# Fitting a minibinder to a NUDIX hydrolase

An isoleucine on a loop of this NUDIX hydrolase from Alphaproteobacteria meets three glutamines of a 68-residue minibinder, a greasy side chain among polar neighbors. Nothing here is measured: structures and effects on binding are all computational predictions.

Target: MVVFRRDPEGGPAQILMVERSGAMAFAGGAAVFPGGKVDPGDHDVVQGDRSAAPHDPDDAAARVAAIRETVEETGLVIGVNGVVTARMAEDARRRLLAGEAFAGILRDHGWAIDFPSLVPFARWWPRHREIRVYDTRFYLADVGTGALDLVADATENRNLFWAGAAEVLAMADAGRIRIIFPTRRNLERLAQWDDFDAVRRHALDTPQRIVTPWTEMRNGVPWLVIPSDAGYPVDGEPLEQASRG

Starting binder: MLYKFTIGNYTLDVQVQSIMLQLYVKHKLKPVPKIYFVQDFDPDENESDEETGRRVAEELVRQLEAEE

In silico complex, binder last:
Amino acid sequence: MVVFRRDPEGGPAQILMVERSGAMAFAGGAAVFPGGKVDPGDHDVVQGDRSAAPHDPDDAAARVAAIRETVEETGLVIGVNGVVTARMAEDARRRLLAGEAFAGILRDHGWAIDFPSLVPFARWWPRHREIRVYDTRFYLADVGTGALDLVADATENRNLFWAGAAEVLAMADAGRIRIIFPTRRNLERLAQWDDFDAVRRHALDTPQRIVTPWTEMRNGVPWLVIPSDAGYPVDGEPLEQASRG
Amino acid sequence: MLYKFTIGNYTLDVQVQSIMLQLYVKHKLKPVPKIYFVQDFDPDENESDEETGRRVAEELVRQLEAEE
Repeated sequence: MVVFRRDPEGGPAQILMVERSGAMAFAGGAAVFPGGKVDPGDHDVVQGDRSAAPHDPDDAAARVAAIRETVEETGLVIGVNGVVTARMAEDARRRLLAGEAFAGILRDHGWAIDFPSLVPFARWWPRHREIRVYDTRFYLADVGTGALDLVADATENRNLFWAGAAEVLAMADAGRIRIIFPTRRNLERLAQWDDFDAVRRHALDTPQRIVTPWTEMRNGVPWLVIPSDAGYPVDGEPLEQASRG
Repeated sequence: MLYKFTIGNYTLDVQVQSIMLQLYVKHKLKPVPKIYFVQDFDPDENESDEETGRRVAEELVRQLEAEE
């Protein structure tokens, strides 16, 4: 999930990032958007609340997964209808990390999934002859000026930070973080706009293409590339450069 | 982190990003490397990122060898 807040200093909108394996922040750890795998329990949440859900059940379940994973990784409860307090968010995260079903947690707090609050942004589907891979869906969400305190879980060795998309790219270029090819392409796409509403308009005006990267030779150099018509300002880079992040 | 493995005729540079791994893979006898994006559907909470990277790299190499 691509989570936006207004910059409290009035700069470009900030995006929530998760840095993994960083015993010290910004010491070459991996940086990712909050998210993860769709679980069977995410489909159970969809079955229990079809109100305003997208027609595609896989899209609906992926939105639930994006909300659940954001709670687990960051402590932010976004994309729900109902009252969310800091204490309720802490309880939800603790119970998720303890293995409790998300459907029960939503019910106990009086929360319903706000499916329309998540804006489809990208769908990436790497395809390899040798292995089966499933698509990854990216959604935009906005916390505006009401962002809760960030929660890091030291047992999972994670750091949380807010930064503009261009700033995250600069951090990666300086070697302070590492980002994989899809993350870099998405940040380059996000860096074109200053606020959530501008990115939302772009996403709604851009027909969603499934992005499948491939290797092609350019002047004897292997490149990893994506379709030029998928709304990405940068459509490839040299394989060896991509391998380093 | 970037983790490096040698498994049979393959070298792999691996980045672990939660359940998604990016693997830069080179075969000793092939001129062109390839990047794989692999999803770890059976994560082990007791594994370090390096241990996860090695396990996924080993499975990928088995699949590559089976296709040879």

That isoleucine is target I180. All mutations are in the binder, and each mutant is compared with the reference, the best design so far.

## 1. K34T/D49P

Problem: Strand residue K34 grazes target E130, T215 and L239, while helical D49 forms a salt bridge with target R20. How do threonine and proline fare?

Solution: The modelled interface deteriorates sharply. The bridge disappears, and binder Y36 and F37 lose hydrogen bonds to target E130 and H128. Proline cannot pair with arginine and may also distort the helix.

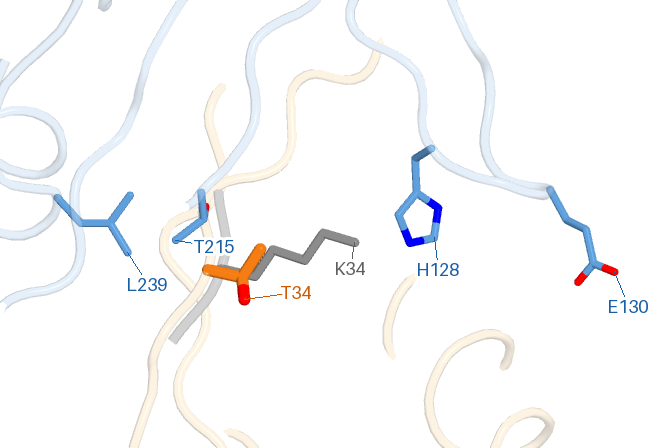
K34T near target E130, T215 and L239, with the old side chain gray, the new orange and target residues blue. Throughout, dashed lines are the polar contacts of just the one model drawn; the text goes by what most predictions agree on, which may be fewer bonds.

## 2. Q15K/S18Y

Problem: Strand residue Q15 rests on target I180 and hydrogen-bonds to the target's S243 backbone; loop residue S18 skims target R20 and E73. What do lysine and tyrosine bring?

Solution: A large predicted loss, with no reliable binding geometry. Lysine may be repelled by nearby target R178, or tyrosine may lack room.

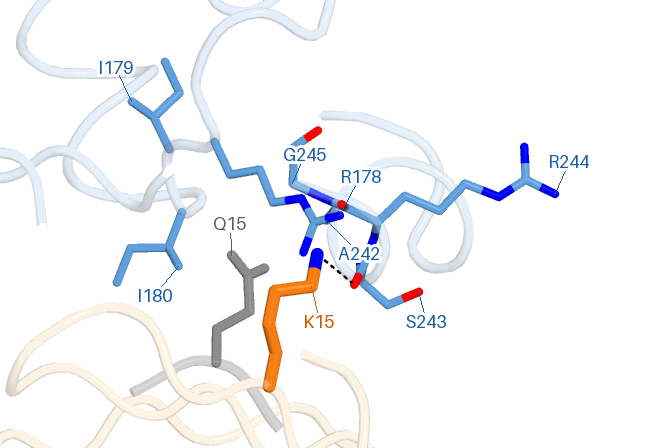
Q15K beside target R178, I180 and S243.

## 3. F37R/E67N

Problem: Strand residue F37 nestles among target P126, F181, P182, P213 and L224. Helical E67 pairs with target R129. What follows from moving these charges?

Solution: The mutant ranks far worse and cannot be placed confidently. Burying arginine among nonpolar residues is probably costly, and asparagine cannot form the salt bridge.

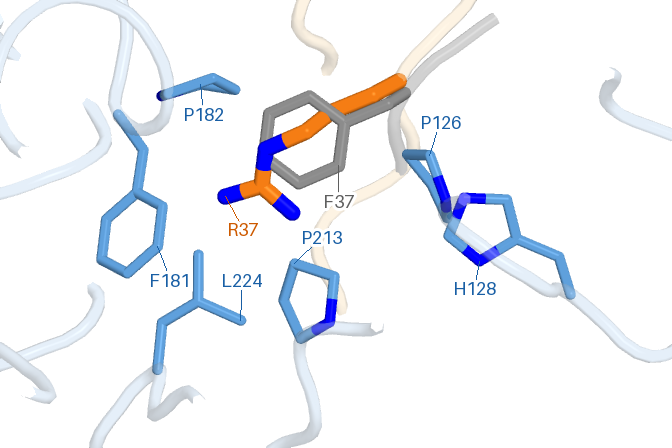
F37R, drawn in the reference pose, among target P126, F181, P182 and L224.

## 4. S18N/Q22N

Problem: S18 makes only glancing contact, while strand residue Q22 lies on target I180 and hydrogen-bonds to the target backbone at F181 and A242. Does asparagine suit these positions?

Solution: By the model, the mutant is much less likely to bind, and its placement is uncertain. One carbon shorter than glutamine, N22 may fall short of those backbone groups.

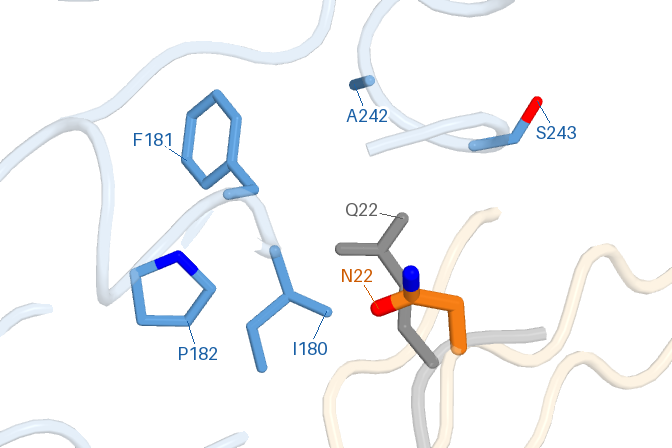
Q22N next to target I180, F181 and A242.

## 5. Q17M/I19R

Problem: In a binder loop, Q17 touches target A30, V32 and I180, and I19 touches target G36 and K37. How do methionine and arginine compare?

Solution: The pair is predicted to be severely damaging, leaving no dependable pose. Arginine beside target K37 suggests charge repulsion, though methionine may contribute.

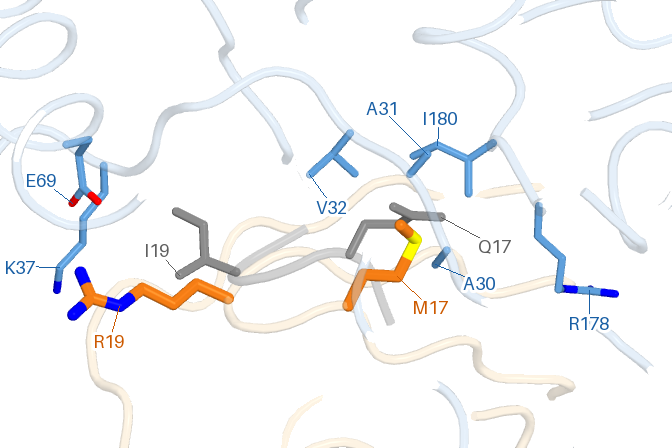
Q17M/I19R with target A30, V32, K37 and I180.

## 6. I19S/L64R

Problem: I19 covers target G36 and K37, and helical L64 leans on target E130. What happens when both turn polar?

Solution: The mutant ranks much worse. R64 hydrogen-bonds to the target's R129 backbone, but S19 hardly reaches target K37, and binder Y36 lets go of target E130. The new bond seems poor compensation for the lost packing.

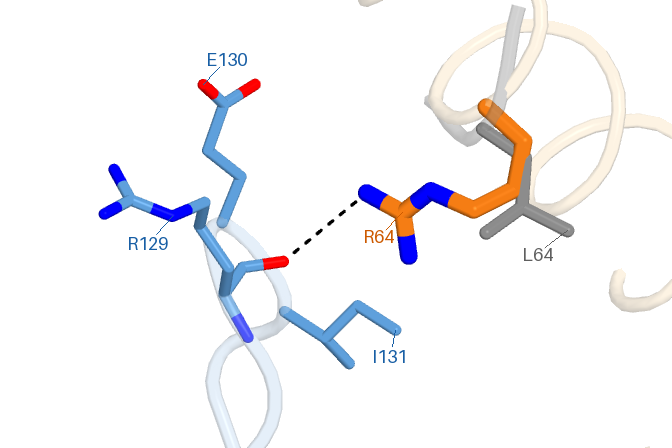
L64R alongside target R129, E130 and I131.

## 7. Q17V/Q63K

Problem: Q17 faces nonpolar target A30, V32 and I180, while helical Q63 sits on target I131. What do valine and lysine change?

Solution: The modelled interface improves, and both mutations enter the reference. V17 keeps the same three partners, and K63 adds contact with target E130. Compact nonpolar packing or a positive charge near the glutamate could explain the gain.

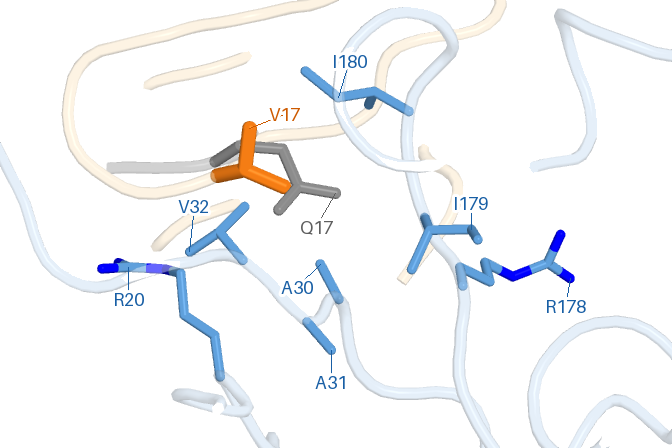
Q17V among target A30, V32 and I180.

## 8. I35V/F41L

Problem: Strand residue I35 contacts target L224, L239 and A242. Loop residue F41 lies against target K37 and Y134, its backbone hydrogen-bonded to the former. How do smaller hydrophobic residues perform?

Solution: The predicted loss is large. V35 no longer reaches target A242, and L41 trades its partners for target R132. Size and shape appear to matter as well as hydrophobicity.

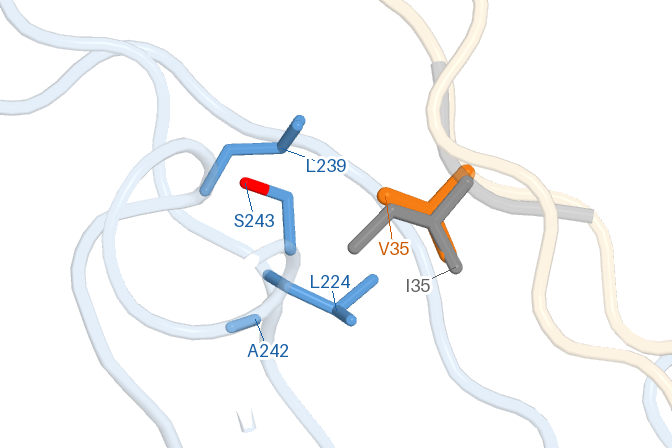
I35V facing target L224, L239 and A242.

## 9. L2I/F41D

Problem: Loop residue L2 touches target R178, and F41 rests on target K37 and Y134. What is the effect of isoleucine and aspartate?

Solution: The mutant ranks far worse. I2 adds contact with target R244. D41 keeps the backbone hydrogen bond but loses the ring's packing, which an acid near target K37 apparently cannot replace.

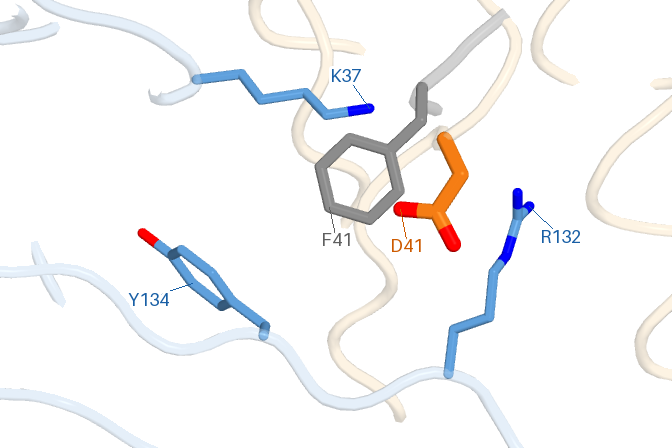
F41D near target K37, R132 and Y134.

## 10. L2R/Q15R

Problem: L2 and Q15 both contact target R178 in the reference, and Q15 also meets target I180 and S243. How are two arginines received?

Solution: Binding becomes far less likely by the model, which settles on no convincing arrangement. As with Q15K, positive charge near target R178 is a plausible cause.

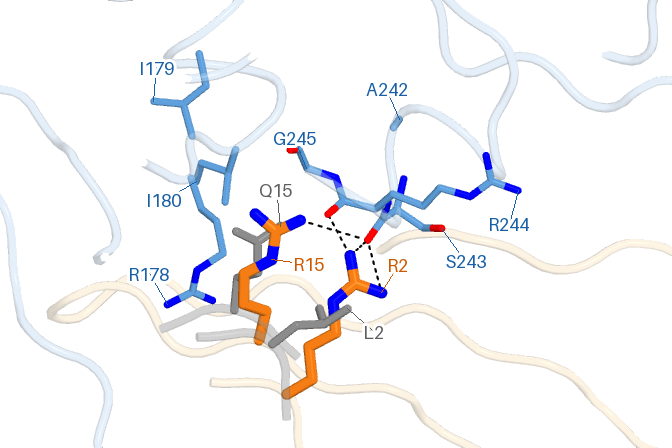
L2R/Q15R around target R178, I180 and R244.

## 11. M1A/S18P

Problem: Terminal M1 brushes target G28, G29, A30 and R178; S18 brushes target R20, G35 and E73. Do such light contacts matter?

Solution: The modelled interface deteriorates, though less drastically than in earlier losses. P18 settles against target R20 and V32, but binder I19 loses target K37, and A1 misses target R178. Proline may bend the loop unfavorably.

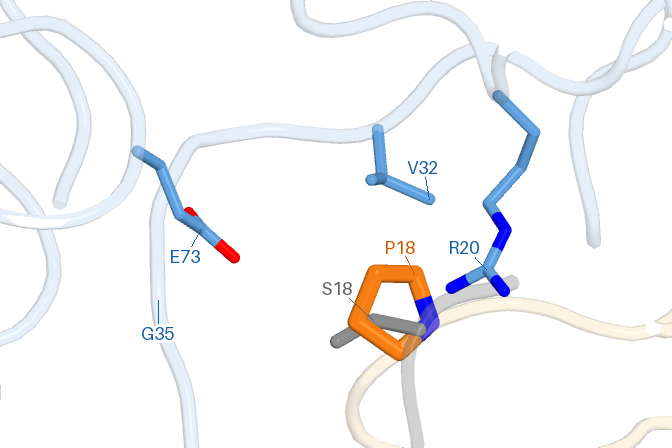
S18P with target R20, V32, G35 and E73.

## 12. F37D/D49P

Problem: F37 fills the pocket of target P126, F181, P182 and L224, and D49 pairs with target R20. What do aspartate and proline do here?

Solution: They are predicted to be highly damaging, and no trustworthy pose emerges. Aspartate would put charge in a greasy pocket, but D49P also appears in mutant 1, so the cause remains ambiguous.

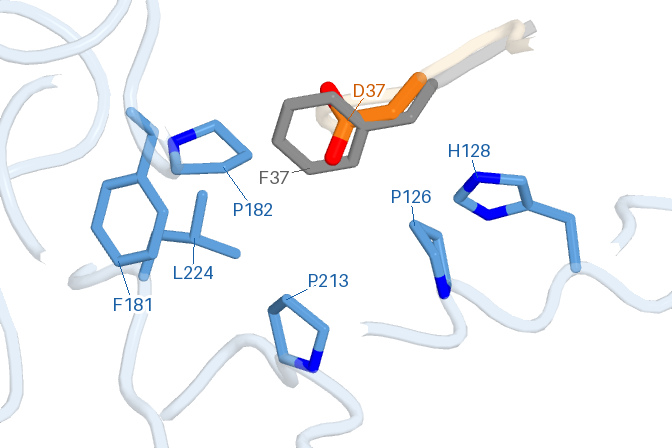
F37D, drawn in the reference pose, amid target P126, F181, P182 and L224.

## 13. Q15I/V17E

Problem: Q15 touches target R178 and I180 and hydrogen-bonds to the target's S243 backbone; V17 touches target A30, V32 and I180. What if one becomes nonpolar and the other acidic?

Solution: The result is a predicted gain, and this mutant becomes the reference. I15 keeps only target I180. E17 lies along target V32 and I180, hydrogen-bonds to target T183 and, through its backbone, to target R20. Binder M20 joins in on target I180, and binder M1 forms a backbone bond with target G28. Nonpolar cover and new hydrogen bonds probably outweigh the bond given up, though neither mutation is tested alone.

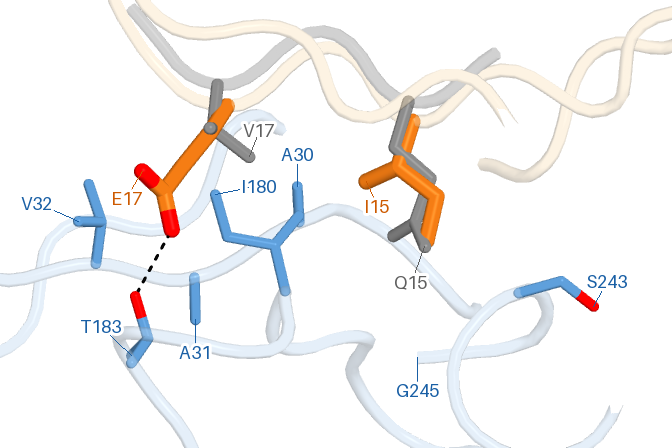
Q15I/V17E around target V32, I180, T183 and S243.

## 14. L2I/F41D

Problem: L2 still contacts target R178, and F41 target K37 and Y134. How does this pair of mutations behave in the updated reference?

Solution: It ranks worse. I2 again reaches target R244, and D41 forms a salt bridge with target R132. However, the ring's packing is gone, and binder E17 and Q39 lose hydrogen bonds to target R20 and Y134. The ring may help seat the neighboring strand.

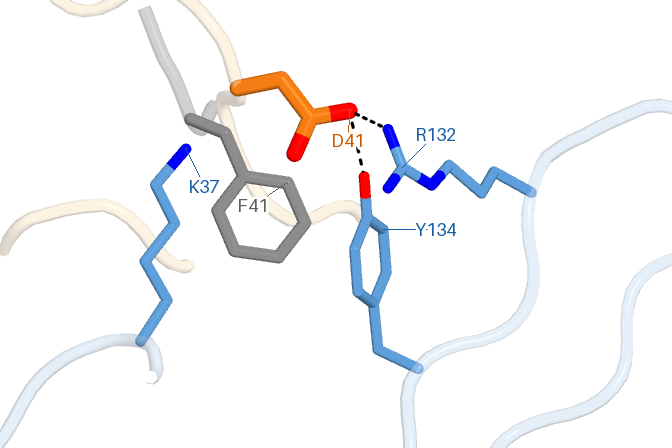
F41D beside target K37, R132 and Y134.

## 15. Q22E/F37L

Problem: Q22 hydrogen-bonds to the target backbone at F181 and A242, and F37 occupies the adjoining pocket. Are glutamate and leucine equivalent to them?

Solution: The model finds binding much less likely and offers no secure placement. Glutamate cannot donate hydrogen bonds as the amide does, and leucine may underfill the pocket.

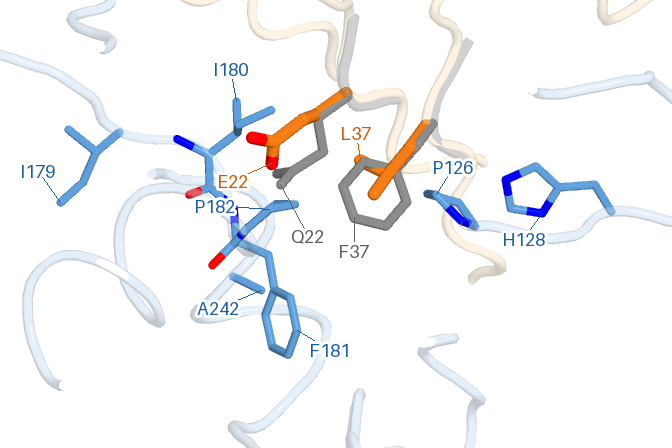
Q22E/F37L, drawn in the reference pose, with target P126, F181, P182 and A242.

## 16. I19T/Q39V

Problem: I19 contacts target G36 and K37. Strand residue Q39 lies over target V133 and Y134, hydrogen-bonding to the latter's backbone. How do two short, branched side chains fare?

Solution: The predicted loss is severe, with no well-defined pose. Valine cannot make that hydrogen bond, and threonine offers less nonpolar surface; either could be responsible.

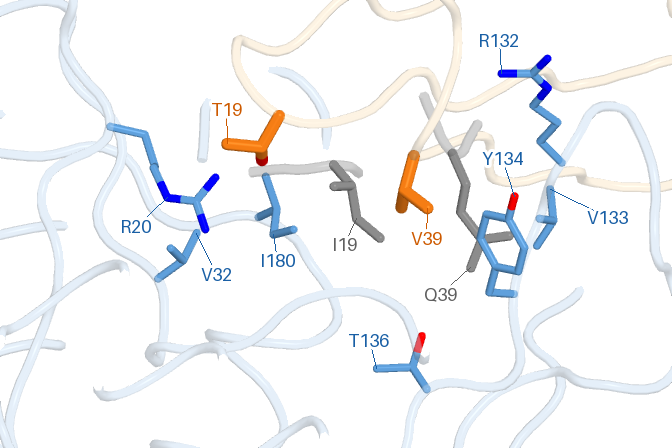
I19T/Q39V near target V32, V133 and Y134.

## What the target favors

The best design is mutant 13, which carries Q15I/Q17E/Q63K relative to the start and has a confidently predicted interface.

Final binder: MLYKFTIGNYTLDVIVESIMLQLYVKHKLKPVPKIYFVQDFDPDENESDEETGRRVAEELVRKLEAEE

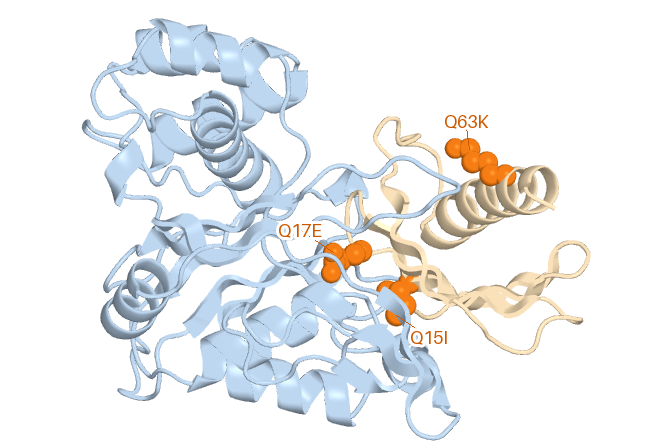
The final complex, with the target pale blue, the binder pale orange and side chains that differ from the start as orange spheres.

Because mutations come in pairs, individual preferences are inferences. The predictions favor surrounding target I180 with binder I15, E17, M20 and Q22, combining nonpolar contact with hydrogen bonds to target T183 and the backbone at F181 and A242. They favor aromatic rings at binder 37, in the pocket around target F181, and at binder 41, against target K37 and Y134. Full-length isoleucines suit binder 19 and 35. At the edges, binder Q39 bonds to target Y134, binder D49 pairs with target R20, and binder K63 lies on target I131.

The predictions argue against positive charge near target R178 or K37, charge in the pocket at binder 37, proline at binder 18 or 49, and shortening side chains that already reach their partners.